# Side-chain changes in a minibinder against a Bifidobacterium response regulator

The starting design was a 68-residue minibinder modelled against a response regulator transcription factor from Bifidobacterium, possibly a single domain of that protein. All structures and binding effects here were inferred by computation, not observed experimentally.

Target: MLLADTSMEGVSGISVCHRIRTRIGKVGILAMTAYSIDKYAEKASMAGAQGIVGKSDDQQIVTAIRTIASGGTWGEGFETALTAHVRLKNQTSVNAVLTDREFEVMDSFAAGMSIQAIAETLNITPETVKKHGQRAMHKLGANSRWQAAAMWLNSQA

Starting design: SRRIRRERRALMRAVYRAYPGDDAARVAMMKRYLENRKEDGDEDTEGITLDDIEEEAREVFDELEAAQ

Predicted starting complex, target first:
Amino acid sequence: MLLADTSMEGVSGISVCHRIRTRIGKVGILAMTAYSIDKYAEKASMAGAQGIVGKSDDQQIVTAIRTIASGGTWGEGFETALTAHVRLKNQTSVNAVLTDREFEVMDSFAAGMSIQAIAETLNITPETVKKHGQRAMHKLGANSRWQAAAMWLNSQA
Amino acid sequence: SRRIRRERRALMRAVYRAYPGDDAARVAMMKRYLENRKEDGDEDTEGITLDDIEEEAREVFDELEAAQ
């Protein structure tokens, strides 16, 4: 049983959860946040946690730990440890090679956004967007923007 | 080129699956891709109009629907 703190500014508990779940299918992982659960629930689920709780709710923390230790999940949209492990193993080639910024740029690009719109949304320069996009396309093995978007949509389905 | 057309049609197939049962959203996404790639100066879009992309997209979507 593992507790992953999502509210640290340095090394995110989400990143730690993802690294562990990619390798290990048996340990239960409960995400904990000092912020809104709604803000982090999807990220925790995608990273392979079995649930999320607020850090200030001791009774819910204890109940969630017991539920996950028994092989259950806590909250909507969470998978068992084994199911999450299998899913992440099947996804690893694309998501494992991209940096966080490359991921954000590719996700925005696949949503049909222009370079300028992405730059404004991420608060970076258009030149920086282009660099992240080129690096992501290289890592994906994509030969065109059409191919890159198709590969991304298929991998994130 | 033939490669670019093939890759564009692969995107149309991915868009078909991404928006189940919603051809209007599928076409809108393909038009958005074209418009924004032209805005970015992408040479792969040269000579392609919004009408061209819609016609090709609807052809691909019809092929996929018939194959179900």
């Amino acid at each position: 049983m593992l507790l992953a703190d999502t509210s640290m500014e340095g090394v995110s508990g989400i990143s730690v959860c993802h690294r562990i779940r990619t390798r290990i299918g048996k340990v239960g992982i409960l995400a904990m946040t000092a912020y809104s659960i709604d803000k982090y629930a999807e990220k925790a689920s995608m990273a392979g946690a079995q649930g999320i709780v607020g850090k200030s709710d001791d009774q819910q923390i204890v109940t969630a730990i017991r539920t996950i230790a028994s092989g259950g999940t806590w909250g909507e949209g969470f998978e068992t440890a084994l199911t999450a492990h299998v899913r992440l193993k099947n996804q690893t080639s694309v998501n494992a090679v991209l940096t966080d910024r490359e991921f954000e740029v590719m996700d925005s690009f696949a949503a049909g956004m222009s370079i300028q719109a992405i730059a404004e949304t991420l608060n970076i320069t258009p030149e920086t967007v282009k660099k992240h996009g080129q690096r992501a396309m290289h890592k994906l093995g994509a030969n065109s923007r059409w191919q890159a978007a198709a590969m991304w949509l298929n991998s994130q389905a | 080129s033939r490669r670019i057309r093939r890759e564009r049609r692969a995107l149309m197939r991915a868009v078909y699956r991404a928006y189940p049962g919603d051809d209007a959203a599928r076409v809108a996404m393909m038009k958005r891709y074209l418009e924004n790639r032209k805005e970015d100066g992408d040479e792969d879009t040269e000579g392609i109009t919004l009408d061209d992309i819609e016609e090709e997209a609807r052809e691909v979507f019809d092929e996929l629907e018939a194959a179900q």

Binder helix 1 lay along the target's S144–N154 stretch, with L11 against target W146, A149 and A150. Binder helix 2 covered target F109–I115, making several hydrogen bonds to its backbone, and also reached R145.

Each mutant was compared with the baseline, the best design up to that point.

## 1. D40R

D40R was predicted to diminish binding sharply. In helix 2, binder D40 had formed a salt bridge with target R145, hydrogen-bonded to the I115 backbone and rested against S114 and I115. With arginine, no reliable pose emerged, plausibly because attraction to R145 had become repulsion. D40 was kept.

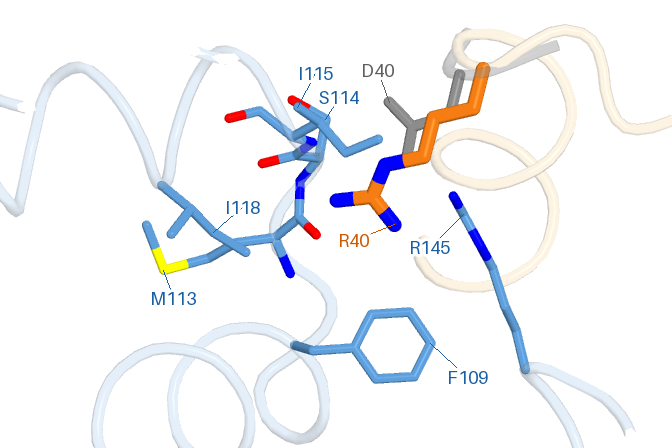
D40R overlaid on the earlier pose near target S114, I115 and R145, with the old side chain gray, the new one orange and target residues blue. Each close-up shows one of several predicted models, with close polar atoms joined by dashes; only those that persist from model to model count as bonds in the text.

## 2. R3Y

R3Y left predicted binding about the same. Binder R3, at the start of helix 1, only grazed target N143, and tyrosine found no lasting contact. The position seemed peripheral, and the baseline stood.

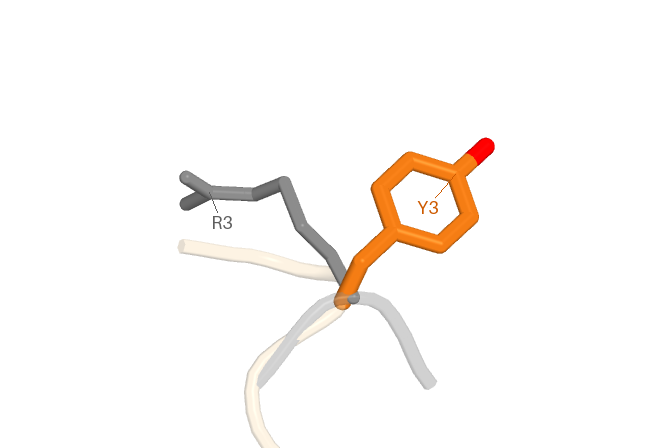
R3Y with the old binder overlaid on the new pose and no target residue close enough to draw.

## 3. N36Y

The calculation strongly disfavored N36Y. Binder N36, in helix 2, had hydrogen-bonded to the backbone of target G112 and lain against M113 and S114. The mutant could not be placed with confidence, perhaps because an aromatic ring was too large to sit so near this loop. It was dropped.

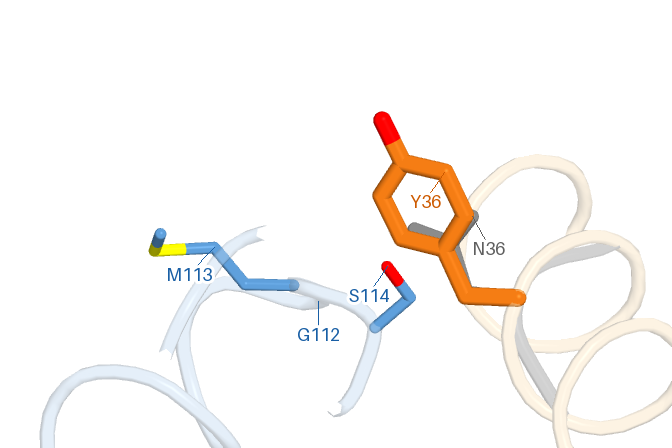
N36Y overlaid on the earlier pose beside target G112, M113 and S114.

## 4. A10W

A10W was disfavored by the calculation. Like alanine, tryptophan at this helix 1 position merely brushed target A150, so its bulk added no useful packing. Binder D40 gained contact with target R145, but the contacts did not explain the decline. A10 stayed.

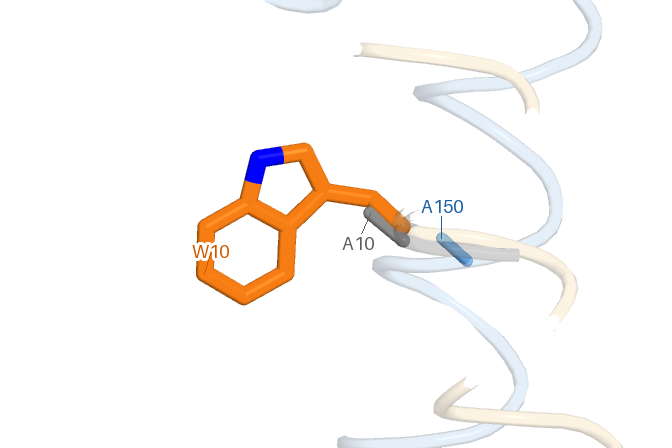
A10W beside target A150.

## 5. E7H

E7H was predicted to boost binding greatly. Binder E7, in helix 1, had hydrogen-bonded to target S144 and leaned on Q147. Histidine preserved both interactions while also packing against N143 and S144. Its flat, polar ring probably covered this patch better without giving up hydrogen bonding. The mutant became the baseline.

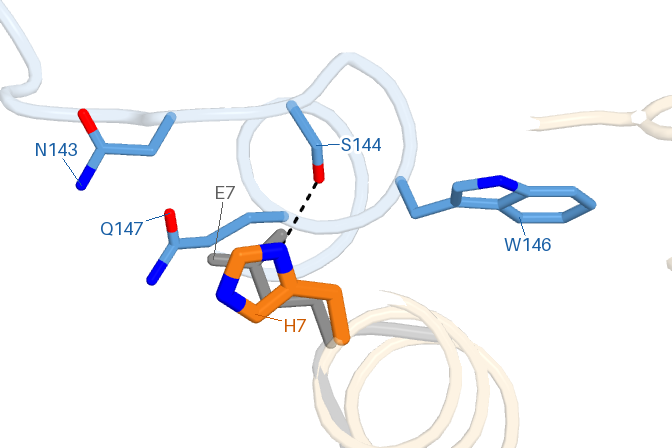
E7H among target N143, S144, W146 and Q147, with the old binder overlaid on the new pose.

## 6. R17K

R17K made little difference to predicted binding. Arginine in binder helix 1 had hydrogen-bonded to target N154, which the shorter lysine hardly reached. That bond apparently contributed little, and the change was not adopted.

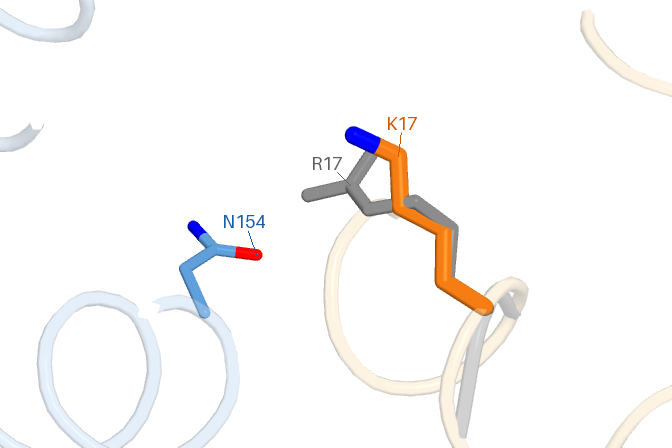
R17K near target N154, with the old binder overlaid on the new pose.

## 7. A14E

The calculation was essentially indifferent to A14E. Binder A14, in helix 1, touched target L153. Glutamate also reached A150 and N154, while binder R17 lost its hydrogen bond to N154. The wider contact brought no evident benefit, and A14 remained.

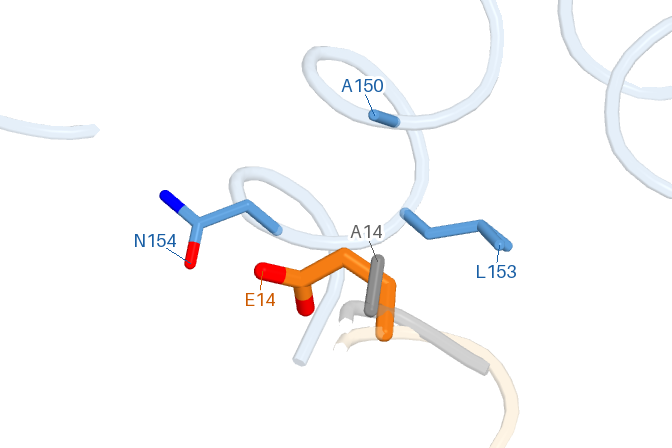
A14E beside target A150, L153 and N154.

## 8. R3K

With R3K, predicted binding scarcely moved. Lysine kept the positive charge in helix 1 but lost arginine's faint contact with target N143. As with tyrosine, this suggested that position 3 mattered little, and the baseline was unchanged.

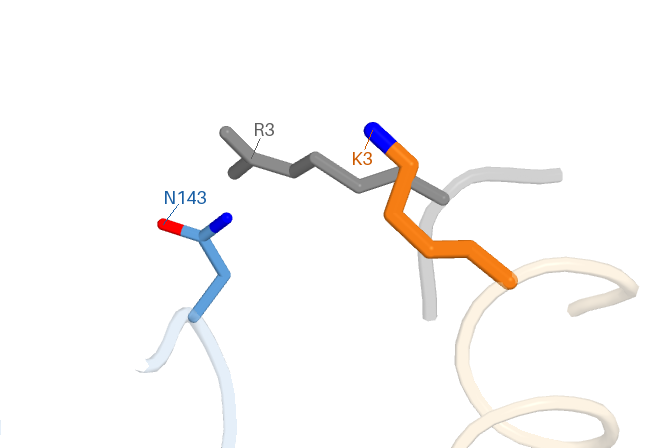
R3K near target N143.

## 9. L11I

L11I was predicted to diminish binding by a wide margin. Isoleucine in helix 1 met the same target residues as leucine: W146, A149 and A150. Binder P20 and M30 even gained contacts with target Y40 and W146, respectively, so the contacts offered no clear explanation. Isoleucine branches closer to the backbone, which may have suited either the helix or this nonpolar surface less well. L11 was retained.

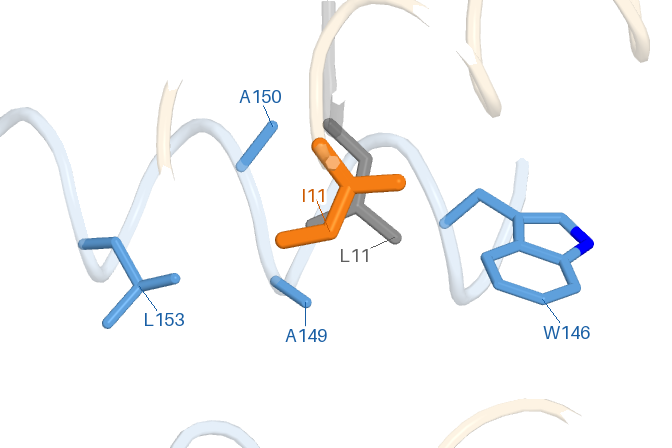
L11I against target W146, A149, A150 and L153.

## 10. A14L

A14L was heavily disfavored by the calculation. Leucine kept alanine's contact with target L153 and added N154, while binder R17 lost its hydrogen bond there. Glutamate had cost the same bond harmlessly, so that loss was an unlikely cause. A branched, nonpolar group may have fitted poorly beside polar N154. The mutant was set aside.

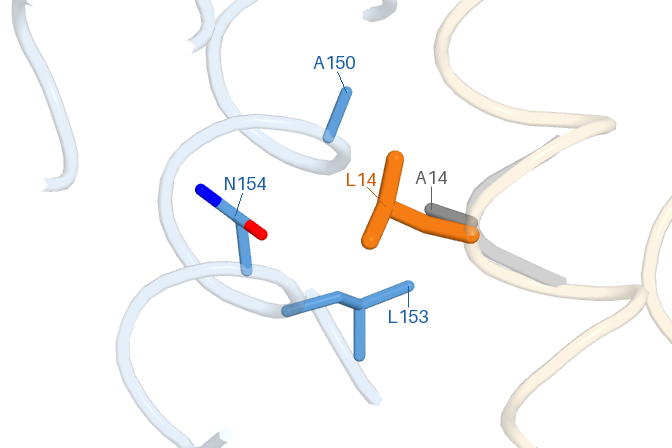
A14L near target A150, L153 and N154, with the old binder overlaid on the new pose.

## 11. R37M

The calculation favored R37M. Binder R37, in helix 2, had packed against target F109 and R145 and hydrogen-bonded to the M113 backbone. Methionine gave up the bond, kept the packing and added W146. Binder M30 also gained contact with W146, and D40 with R145.

A neutral, flexible chain likely suited these aromatic neighbors and avoided the like-charge pairing with R145 seen in the starting design. R37M joined E7H in the baseline.

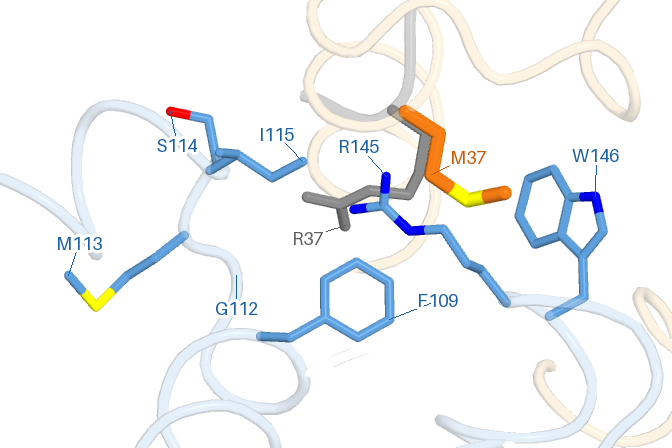
R37M among target F109, M113, R145 and W146.

## 12. A14E

On the updated baseline, A14E left predicted binding roughly level. Glutamate again extended alanine's contact from target L153 to A150 and N154, this time hydrogen-bonding to N154. Binder R17 lost its own bond to N154, and D40 its packing on target R145. Gains and losses may have cancelled, and A14 was kept.

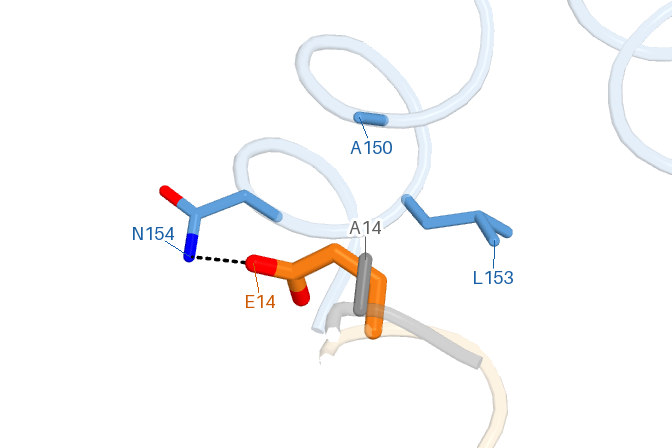
A14E next to target A150, L153 and N154.

## 13. R17K

R17K, now in the presence of M37, was neither favored nor disfavored by the calculation. Lysine lost arginine's hydrogen bond to target N154 and only skimmed target K43. The bond again looked dispensable, but R17 stayed.

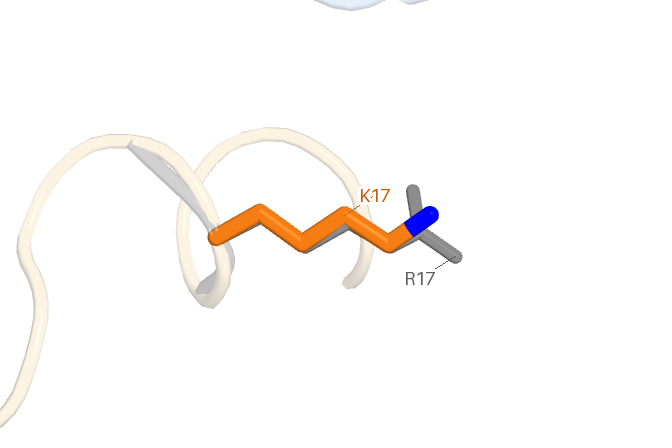
R17K with the old binder overlaid on the new pose and no target residue within drawing range.

## 14. N36S

N36S was predicted to boost binding. Serine in helix 2 retained the hydrogen bond to the target G112 backbone and the contact with S114, but let go of M113. Binder R32 gained a hydrogen bond to the target A111 backbone, and binder E39 began touching and hydrogen-bonding to S114, although D40 lost packing on R145.

A smaller polar residue may have let the helix settle against the loop, consistent with the result for bulky tyrosine. N36S was carried into the baseline.

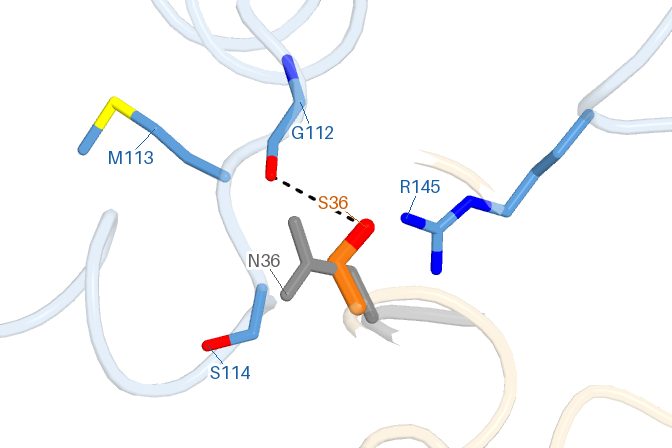
N36S near target G112, M113, S114 and R145.

## 15. D40M

D40M was disfavored by the calculation. Methionine packed against target F109, I115 and R145 but lacked aspartate's salt bridge, I115 backbone bond and S114 contact. Helix 2 made new contacts with F109, while binder R32 lost its bond to target A111 and Y33 its packing on G112 and A149. Together with D40R, this suggested that the site preferred a negative, hydrogen-bonding group. D40 remained.

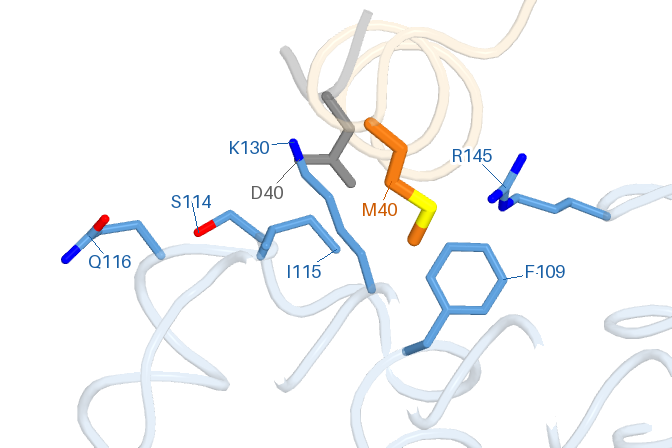
D40M near target F109, S114, I115 and R145.

## 16. V15A

V15A was predicted to diminish binding. Binder V15, in helix 1, had only lightly touched target L153, and alanine made no stable contact. Farther away, binder R32 and Y33 lost hydrogen bonds to the target G112 and A110 backbones. Y33 bonded to the R145 backbone instead, M29 moved from target A111 to L153, and H7 gained W146. Valine may have helped hold the binder's helices in position, and it was kept.

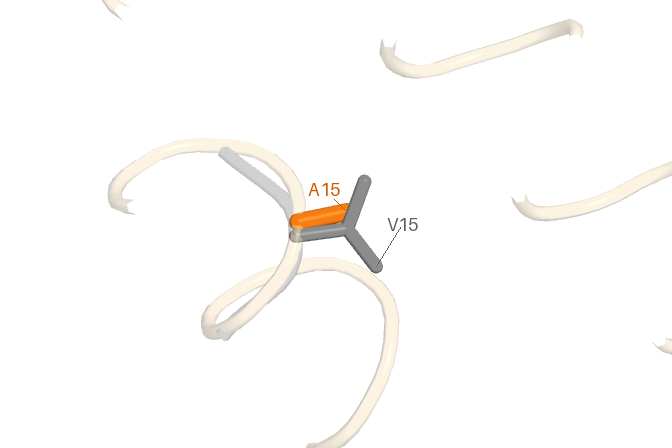
V15A with the old binder overlaid on the new pose and no target residue near enough to show.

## 17. M30W

The calculation disfavored M30W. Methionine in helix 2 had rested on target W146, whereas tryptophan made no consistent target contact. Binder H7 lost packing on target S144, and R32 lost both its packing and hydrogen bond at G112. The rigid ring may have disturbed the fit where a flexible chain could adapt. M30 stayed.

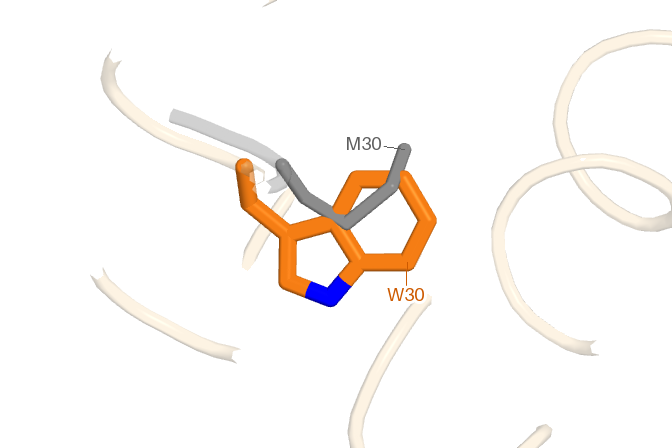
M30W with the old binder overlaid on the new pose and no target residue close enough to appear.

## 18. E39Q

E39Q had no appreciable effect on predicted binding. Glutamine in helix 2 still lay against target S114 but lost glutamate's hydrogen bond to it. Neither that bond nor the charge appeared essential, and the baseline stood.

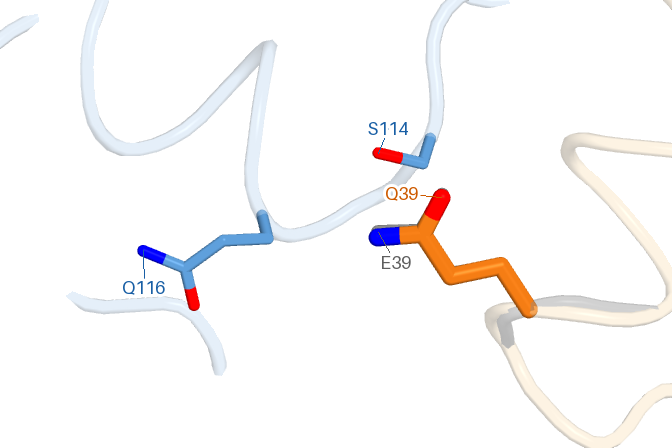
E39Q beside target S114 and Q116.

## The final design

The best design combined E7H, R37M and N36S. The calculation strongly favored it over the start and modelled its interface with confidence.

Final design: SRRIRRHRRALMRAVYRAYPGDDAARVAMMKRYLESMKEDGDEDTEGITLDDIEEEAREVFDELEAAQ

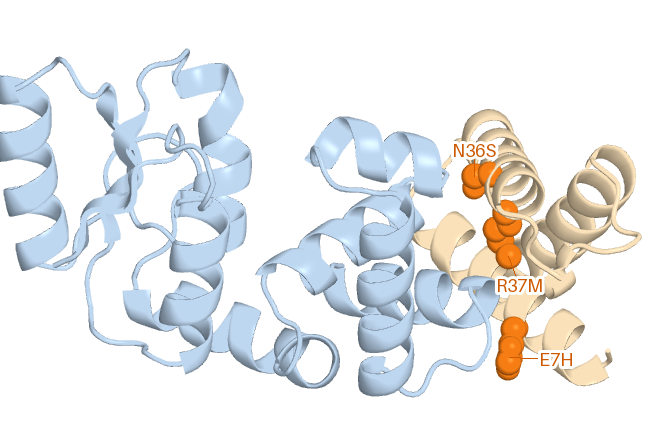
The whole final complex, with the target pale blue, the binder pale orange and side chains that differ from the start as orange spheres.

## What the predictions favored for this target

Around target W146, the predictions favored well-fitted nonpolar side chains: leucine at binder position 11 and flexible methionines at 30 and 37. The polar N143, S144 and Q147 patch suited a hydrogen-bonding histidine at binder 7. Along target A110–I115, the preferred design bonded to the backbone through R32, Y33, a small serine at 36 and aspartate at 40, which also paired with target R145.

The predictions argued against positive charge facing R145, removing the acid at binder 40, large aromatics at 10, 30 or 36, isoleucine at 11, leucine at 14 and trimming V15. Binder positions 3, 17 and 39 tolerated the changes tried, as did 14 with glutamate, but none offered a predicted gain.